# Substitutions in a minibinder for a FYVE-type domain-containing protein

Target, a tetrapod FYVE-type domain-containing protein: MSTDRDGKKLVRSPSGLRMLPENRALGSPFCLEEPQWVPDKECPLCMHCDAKFDFITRKHHCRRCGKCFCDKCCSKKVPLPRMCFVDPVRQCAECSVISQKEMEFYDRQLKVLMNGATFYITQGSSEKSENVVCRLSNNHRFSPKPQGNLFVLLSFW

Starting binder, 89 residues: GETERFEFEFDLTVFDGKGPRERPVRVTLDIPKDPKSPEEVEESLAKQLREIIRRARSSGSEEARIAAFAAAAMISVIVAFYKLLFSPQ

Predicted starting complex, target first:
Amino acid sequence: MSTDRDGKKLVRSPSGLRMLPENRALGSPFCLEEPQWVPDKECPLCMHCDAKFDFITRKHHCRRCGKCFCDKCCSKKVPLPRMCFVDPVRQCAECSVISQKEMEFYDRQLKVLMNGATFYITQGSSEKSENVVCRLSNNHRFSPKPQGNLFVLLSFW
Amino acid sequence: GETERFEFEFDLTVFDGKGPRERPVRVTLDIPKDPKSPEEVEESLAKQLREIIRRARSSGSEEARIAAFAAAAMISVIVAFYKLLFSPQ
């Protein structure tokens, strides 16, 4: 059972399946709010190529910007974890590029902290050293596997 | 500027030969809400980090020293994130 402190719930909406925090204080500084979708009645044309929507040319909303596009201009499904989507979601070409760059941030920068770092601590002499692992918690209180990705020798004396 | 307070929890596991011991370490940072540049975020967080380090040295606690490093690591990630947000497409 995830703990009551987890404070997240699955929400299904037209935009997709999201895992949202119930308590805003448990949110992330990296969170991006869901955009207002351009209403269907205000979307007669693809907002990239101006193709007219009809029963052949289908309308899609980009999940990142909320604008309307045809299938060709909004065909990519790209992860969008900043908006808490569980699965990759449809995004326009411009937003797909931005989201891909953000995924590099998640894969490289944030994930390193979640996998943890190992420290060798010295007590002011070289006689005693302790192995200490420090990991960013993801608010689930689970025990992630040690990765051994980065070793840093710290001394504050 | 206005800031929003975030608390980051790290799990500290000590391996001293008698089995692993776990305890939480919490780092609190006030992050600017509408920064004009990534340098604004970096400067604000650097000021906070200097205070965290000062307190850790004053206390002499090993846990406080690790918390200061965790704060520095978290700040580096936050600043990298804002540099990404402000970069040209």

Binder strand 1 pairs with the target backbone along N131 to S137. Binder helix 2 lies across a largely hydrophobic surface that includes target F30, F105, L113 and F119. All structures and binding effects here are computed predictions, not measurements. Each mutant is compared with the parent sequence, the best design up to that point.

## Q89->N

Binder Q89, the last residue of the chain, rests against target I98. Shortening it to asparagine is predicted to be neutral, and the parent sequence stays. N89 only grazes target K101, which suggests that the I98 contact contributes little.

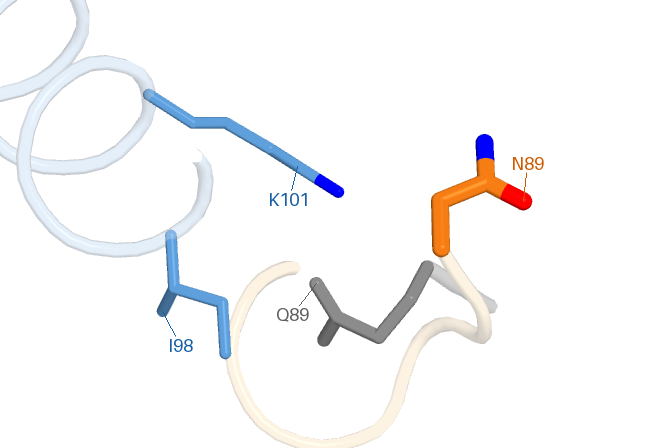
Q89->N beside target I98 and K101, with the old side chain gray, the new one orange and target residues blue. Here and below, any dashes link polar atoms that lie close in one sampled model; some don't hold up in repeat predictions, and the text doesn't count them.

## E9->D

In strand 1, binder E9 lies against target S137, shares a backbone hydrogen bond with it and forms a salt bridge with target R141. Computed binding goes up sharply with aspartate, and D9 enters the parent sequence.

D9 keeps only the backbone bond. Elsewhere, binder F10 reaches target L113 and binder R65 forms a salt bridge with target E130, while binder V14 and E62 lose packing. The shorter side chain may let the binder settle differently, but the local contacts do not explain the gain.

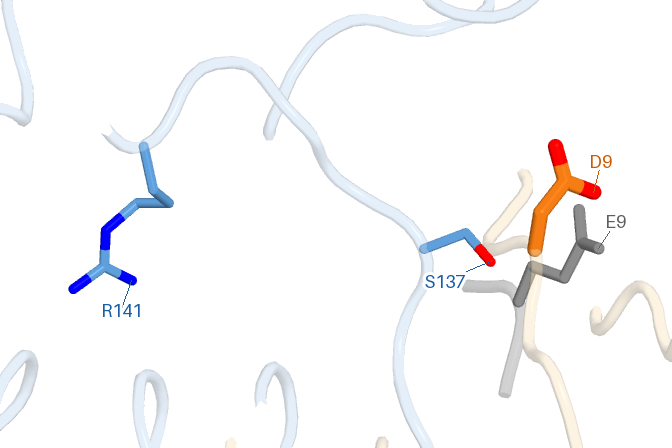
E9->D with target S137 and R141.

## R65->L

Binder R65, in helix 2, supplies the salt bridge to target E130. With leucine the modelled interface deteriorates badly, so arginine stays. L65 finds no lasting partner on the target. A long, positive side chain probably suits this acidic neighborhood, although the bridge itself may not be the whole reason.

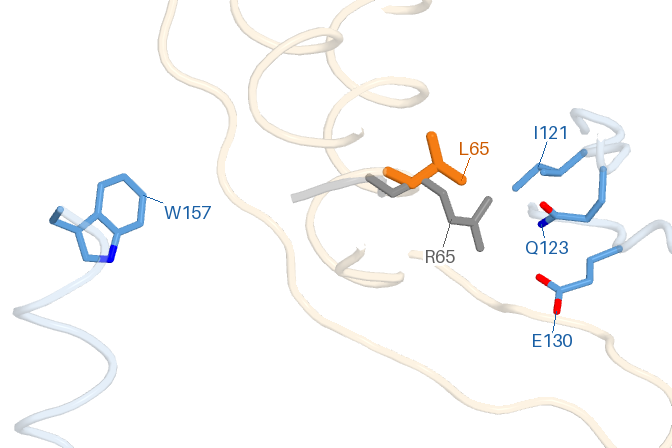
R65->L with target I121, Q123, E130 and W157.

## L85->K

Late in helix 2, binder L85 just brushes target R82 and E102. Lysine is expected to hurt greatly and is not kept. K85 and binder F81 both meet target L32, and F81 loses target R82. Placing a positive charge near that arginine may disturb this end of the helix.

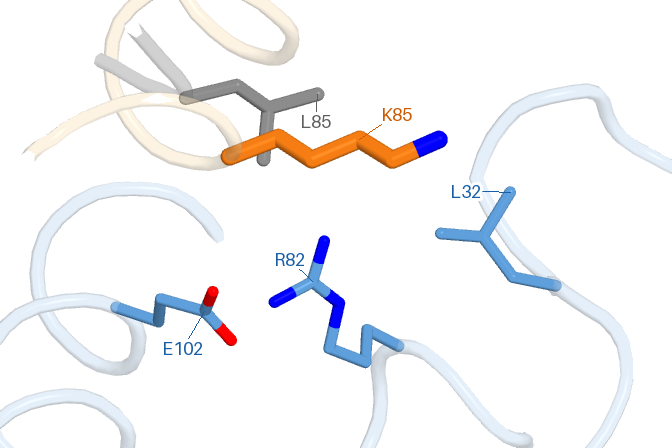
L85->K with target L32, R82 and E102.

## R57->M + R65->A

Binder R57, in helix 1, has no stable contact with the target, whereas R65 pairs with target E130. This mutant is far less likely to bind, by the model, and is dropped. It cannot be placed reliably on the target. Removal of R65 is the likelier cause, given R65->L, but R57->M is not tested alone.

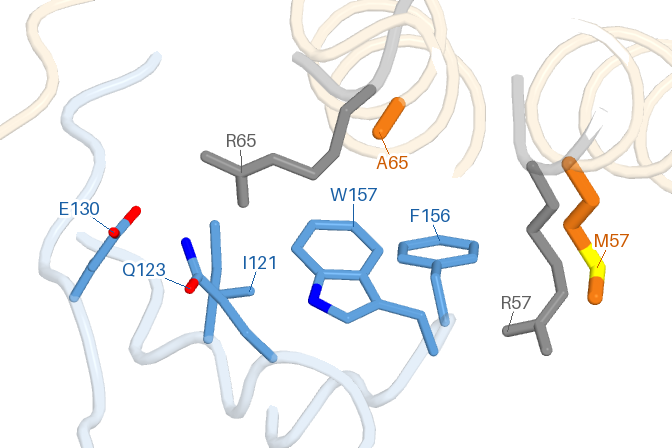
R57->M + R65->A with target I121, E130, F156 and W157.

## R65->I + L85->Q

These substitutions replace the binder arginine facing target E130 and the leucine skimming target R82 and E102. The pair is predicted to be strongly deleterious, leaving the parent sequence unchanged. No dependable bound structure emerges. Both positions have already proved sensitive in the model, so either could be responsible.

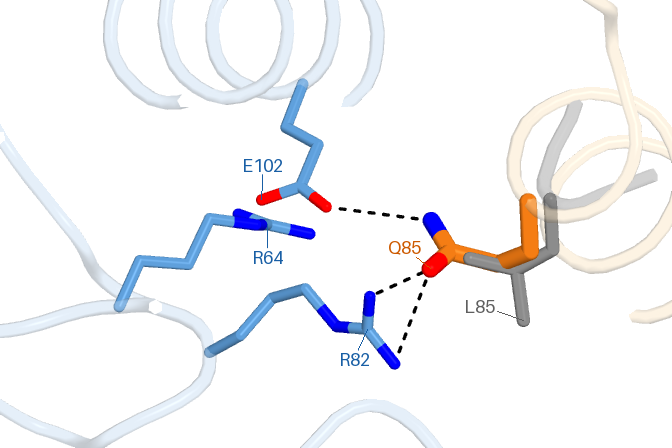
L85->Q with target R64, R82 and E102.

## F81->Y + L84->N

In helix 2, binder F81 nestles among target F30, R82 and F105, and binder L84 leans on target K101. Computed binding goes down steeply, and neither substitution is kept. The complex is too uncertain to show new contacts. Adding a hydroxyl and an amide to a nonpolar face plausibly makes it harder to bury.

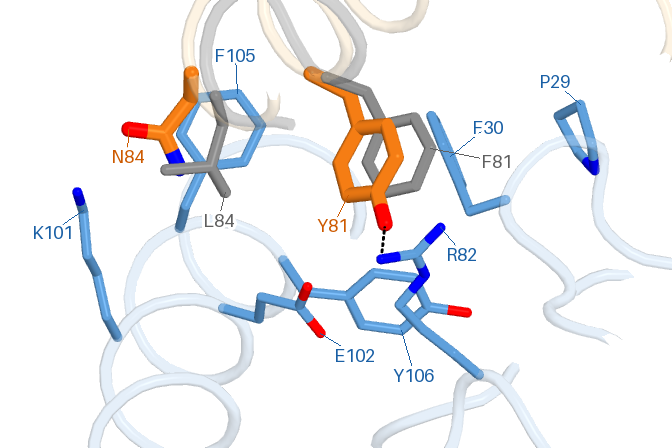
F81->Y + L84->N with target F30, R82, K101 and F105.

## D11->A + F69->W

Binder D11, in strand 1, holds target R135 through a backbone hydrogen bond and a salt bridge. Binder F69, in helix 2, touches target I121. Computed binding is about the same, and the parent sequence stands.

A11 retains the backbone bond and adds one to target S137, while W69 spreads over target G116, A117, F119 and C134. The salt bridges from binder positions 11 and 65 both disappear, so gains and losses may cancel.

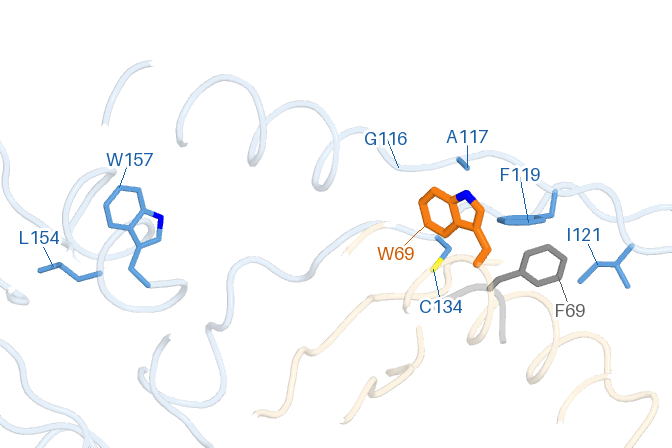
F69->W with target G116, A117, F119, I121 and C134.

## F69->L + A72->M

Binder F69 contacts target I121, while A72, a turn further along helix 2, makes no consistent contact. The modelled interface improves, and both substitutions are carried forward.

L69 fits against target F119, I121 and V132, M72 reaches target L154, and binder V14 regains target V132. Flexible aliphatic side chains may follow this hydrophobic surface more closely, though neither substitution can be credited separately.

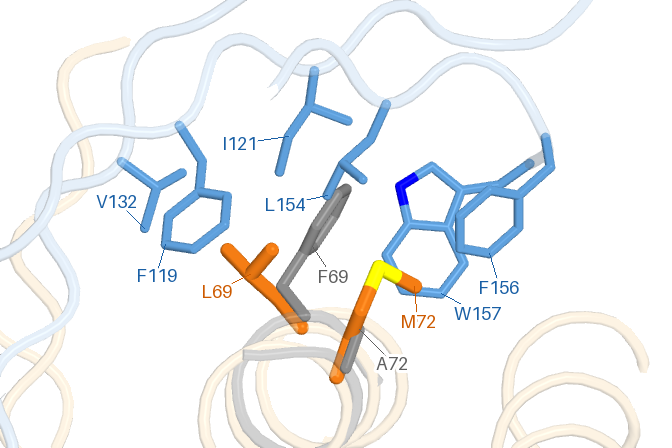
F69->L + A72->M with target F119, I121, V132 and L154.

## F81->L + L84->I

Binder F81 sits against target F30, R82 and F105, and binder L84 against target K101. The two replacements are expected to hurt severely and are discarded.

L81 keeps target F30 and F105 but misses R82, and I84 shifts to F105. Binder V77 also loses target L113, and binder P88 its backbone hydrogen bond to K101. Both new residues are hydrophobic, so shape appears to matter here too.

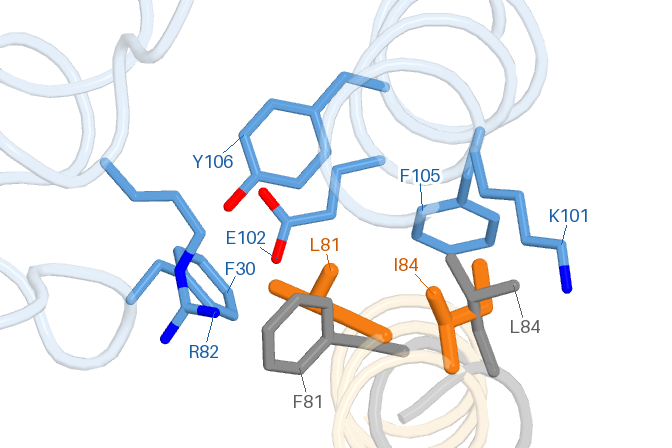
F81->L + L84->I with target F30, R82, K101 and F105.

## M72->V + A73->I

Midway along helix 2, binder M72 touches target L154 and binder A73 touches target F119. By the model, the mutant is much less likely to bind, so the parent sequence is retained.

V72 falls short of the target. I73 contacts target L113, F119 and C134, but binder L69 loses F119 and binder V77 loses L113. The bulkier residue may wedge its neighbors away, and two adjacent β-branched residues may also strain the helix.

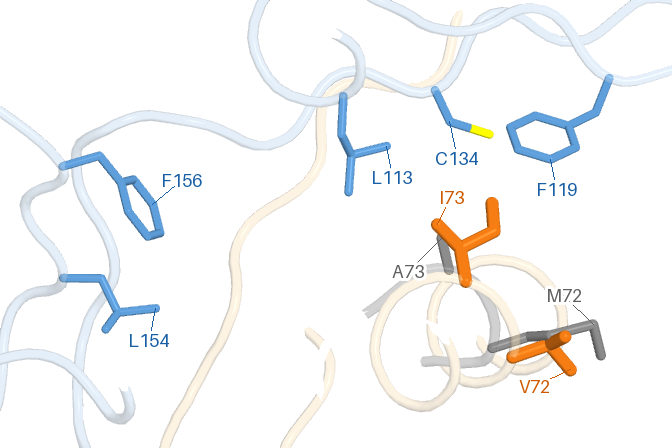
M72->V + A73->I with target L113, F119, C134 and L154.

## M72->R + S87->P

Binder M72 meets target L154, and binder S87, near the end of helix 2, hydrogen-bonds to target K101. The combination is predicted to be deleterious and is not adopted.

Neither new residue stays in touch with the target, and binder P88 loses its backbone bond to K101. Arginine probably suits the nonpolar patch poorly, while proline lacks the serine hydroxyl and may distort the helix end.

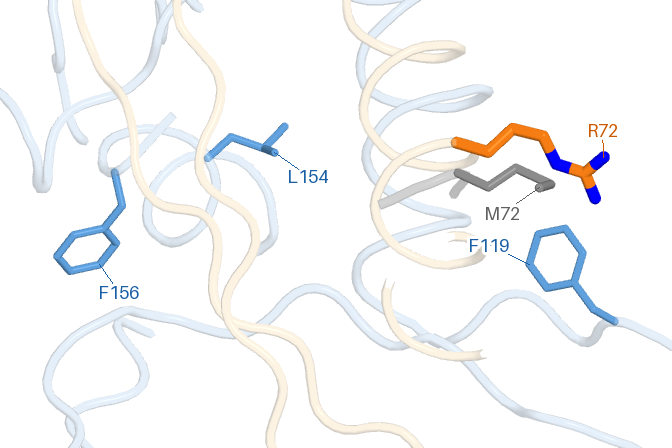
M72->R with target F119, L154 and F156.

## I66->L + P88->L

Binder I66, in helix 2, has no persistent target contact in the parent sequence. At the end of that helix, the P88 backbone hydrogen-bonds to target K101. Computed binding goes up, and both leucines join the parent sequence.

L66 reaches target V132, and L88 lies along target K101 in place of binder L84. Added packing and leucine's high helix propensity could help at either position.

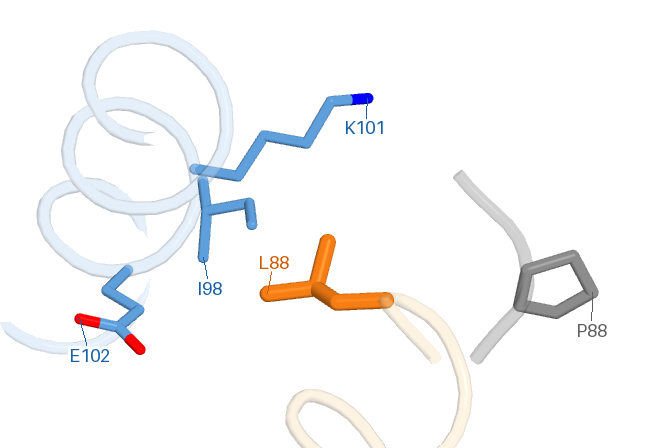
P88->L with target I98, K101 and E102, the old binder superimposed on the new pose.

## E7->Q + F81->Q

Binder E7, in strand 1, shares a backbone hydrogen bond with target A25, while binder F81 contacts target F30, R82 and F105. A large drop in computed binding rules this mutant out.

Q7 preserves the backbone bond. Q81 stays beside F30 and F105 but loses R82, and binder V77 loses F105, although binder Y82, L84 and L85 gain contacts. The missing aromatic ring is the more plausible cause, but its effect is not isolated.

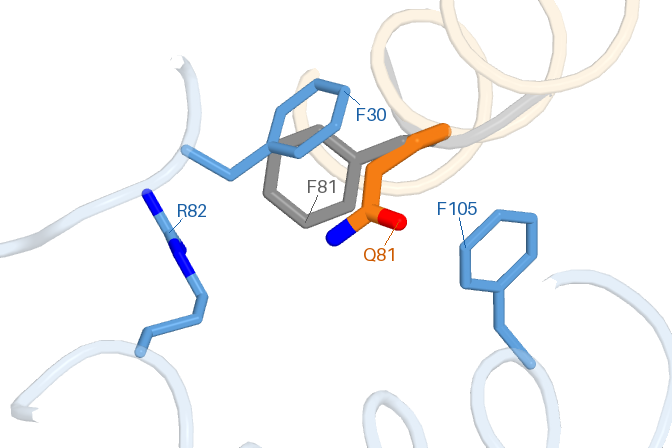
F81->Q with target F30, R82 and F105.

## F10->V + L85->N

From strand 1, binder F10 covers target L113, C134, R135 and L136. Binder L85 has only a glancing contact with target R82. The modelled interface deteriorates greatly, and the parent sequence stays.

V10 scarcely reaches the target strand, while N85 hydrogen-bonds to R82. Valine likely leaves a gap, and a polar residue at position 85 may add to the cost.

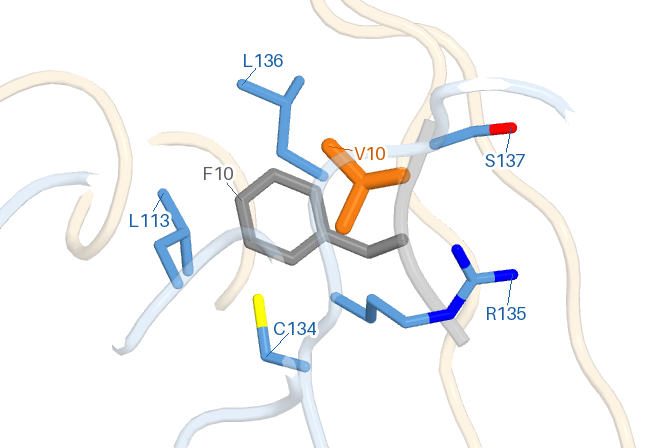
F10->V with target L113, C134, R135, L136 and S137.

## E9->D + I66->L + F69->L + A72->M + P88->L

The best design overall carries these five substitutions. Its interface is confidently modelled, and it is predicted to be far more likely to bind than the start.

Final binder: GETERFEFDFDLTVFDGKGPRERPVRVTLDIPKDPKSPEEVEESLAKQLREIIRRARSSGSEEARLAALAAMAMISVIVAFYKLLFSLQ

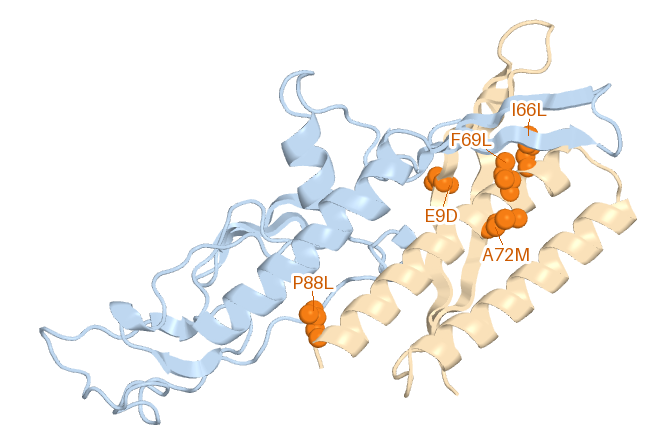
The final complex, with the target pale blue, the binder pale orange and side chains that differ from the start as orange spheres.

## What this target wants from a binder

The predictions favor a strand paired with target N131 to S137 through the backbone of binder positions 9, 11, 13 and 15. Aspartate is strongly preferred to glutamate at 9, and a large hydrophobic residue at 10 appears to suit target L113 and L136.

On binder helix 2, they favor arginine at 65 near target E130, leucines at 66 and 69 over target V132, methionine at 72 and a small residue at 73 against target F119. Further along, binder V77 and F81 cover the patch formed by target F30, F105 and L113, with leucine favored at binder 85 and 88. Apart from positions 9, 65 and 85, these side-chain preferences rest on paired substitutions, and V77 is never varied.

The model argues against replacing binder R65 with a nonpolar residue or putting lysine at 85. Less directly, it disfavors other polar residues at 85, shrinking F10, exchanging F81, β-branching at 72 and 73, and arginine at 72 combined with proline at 87.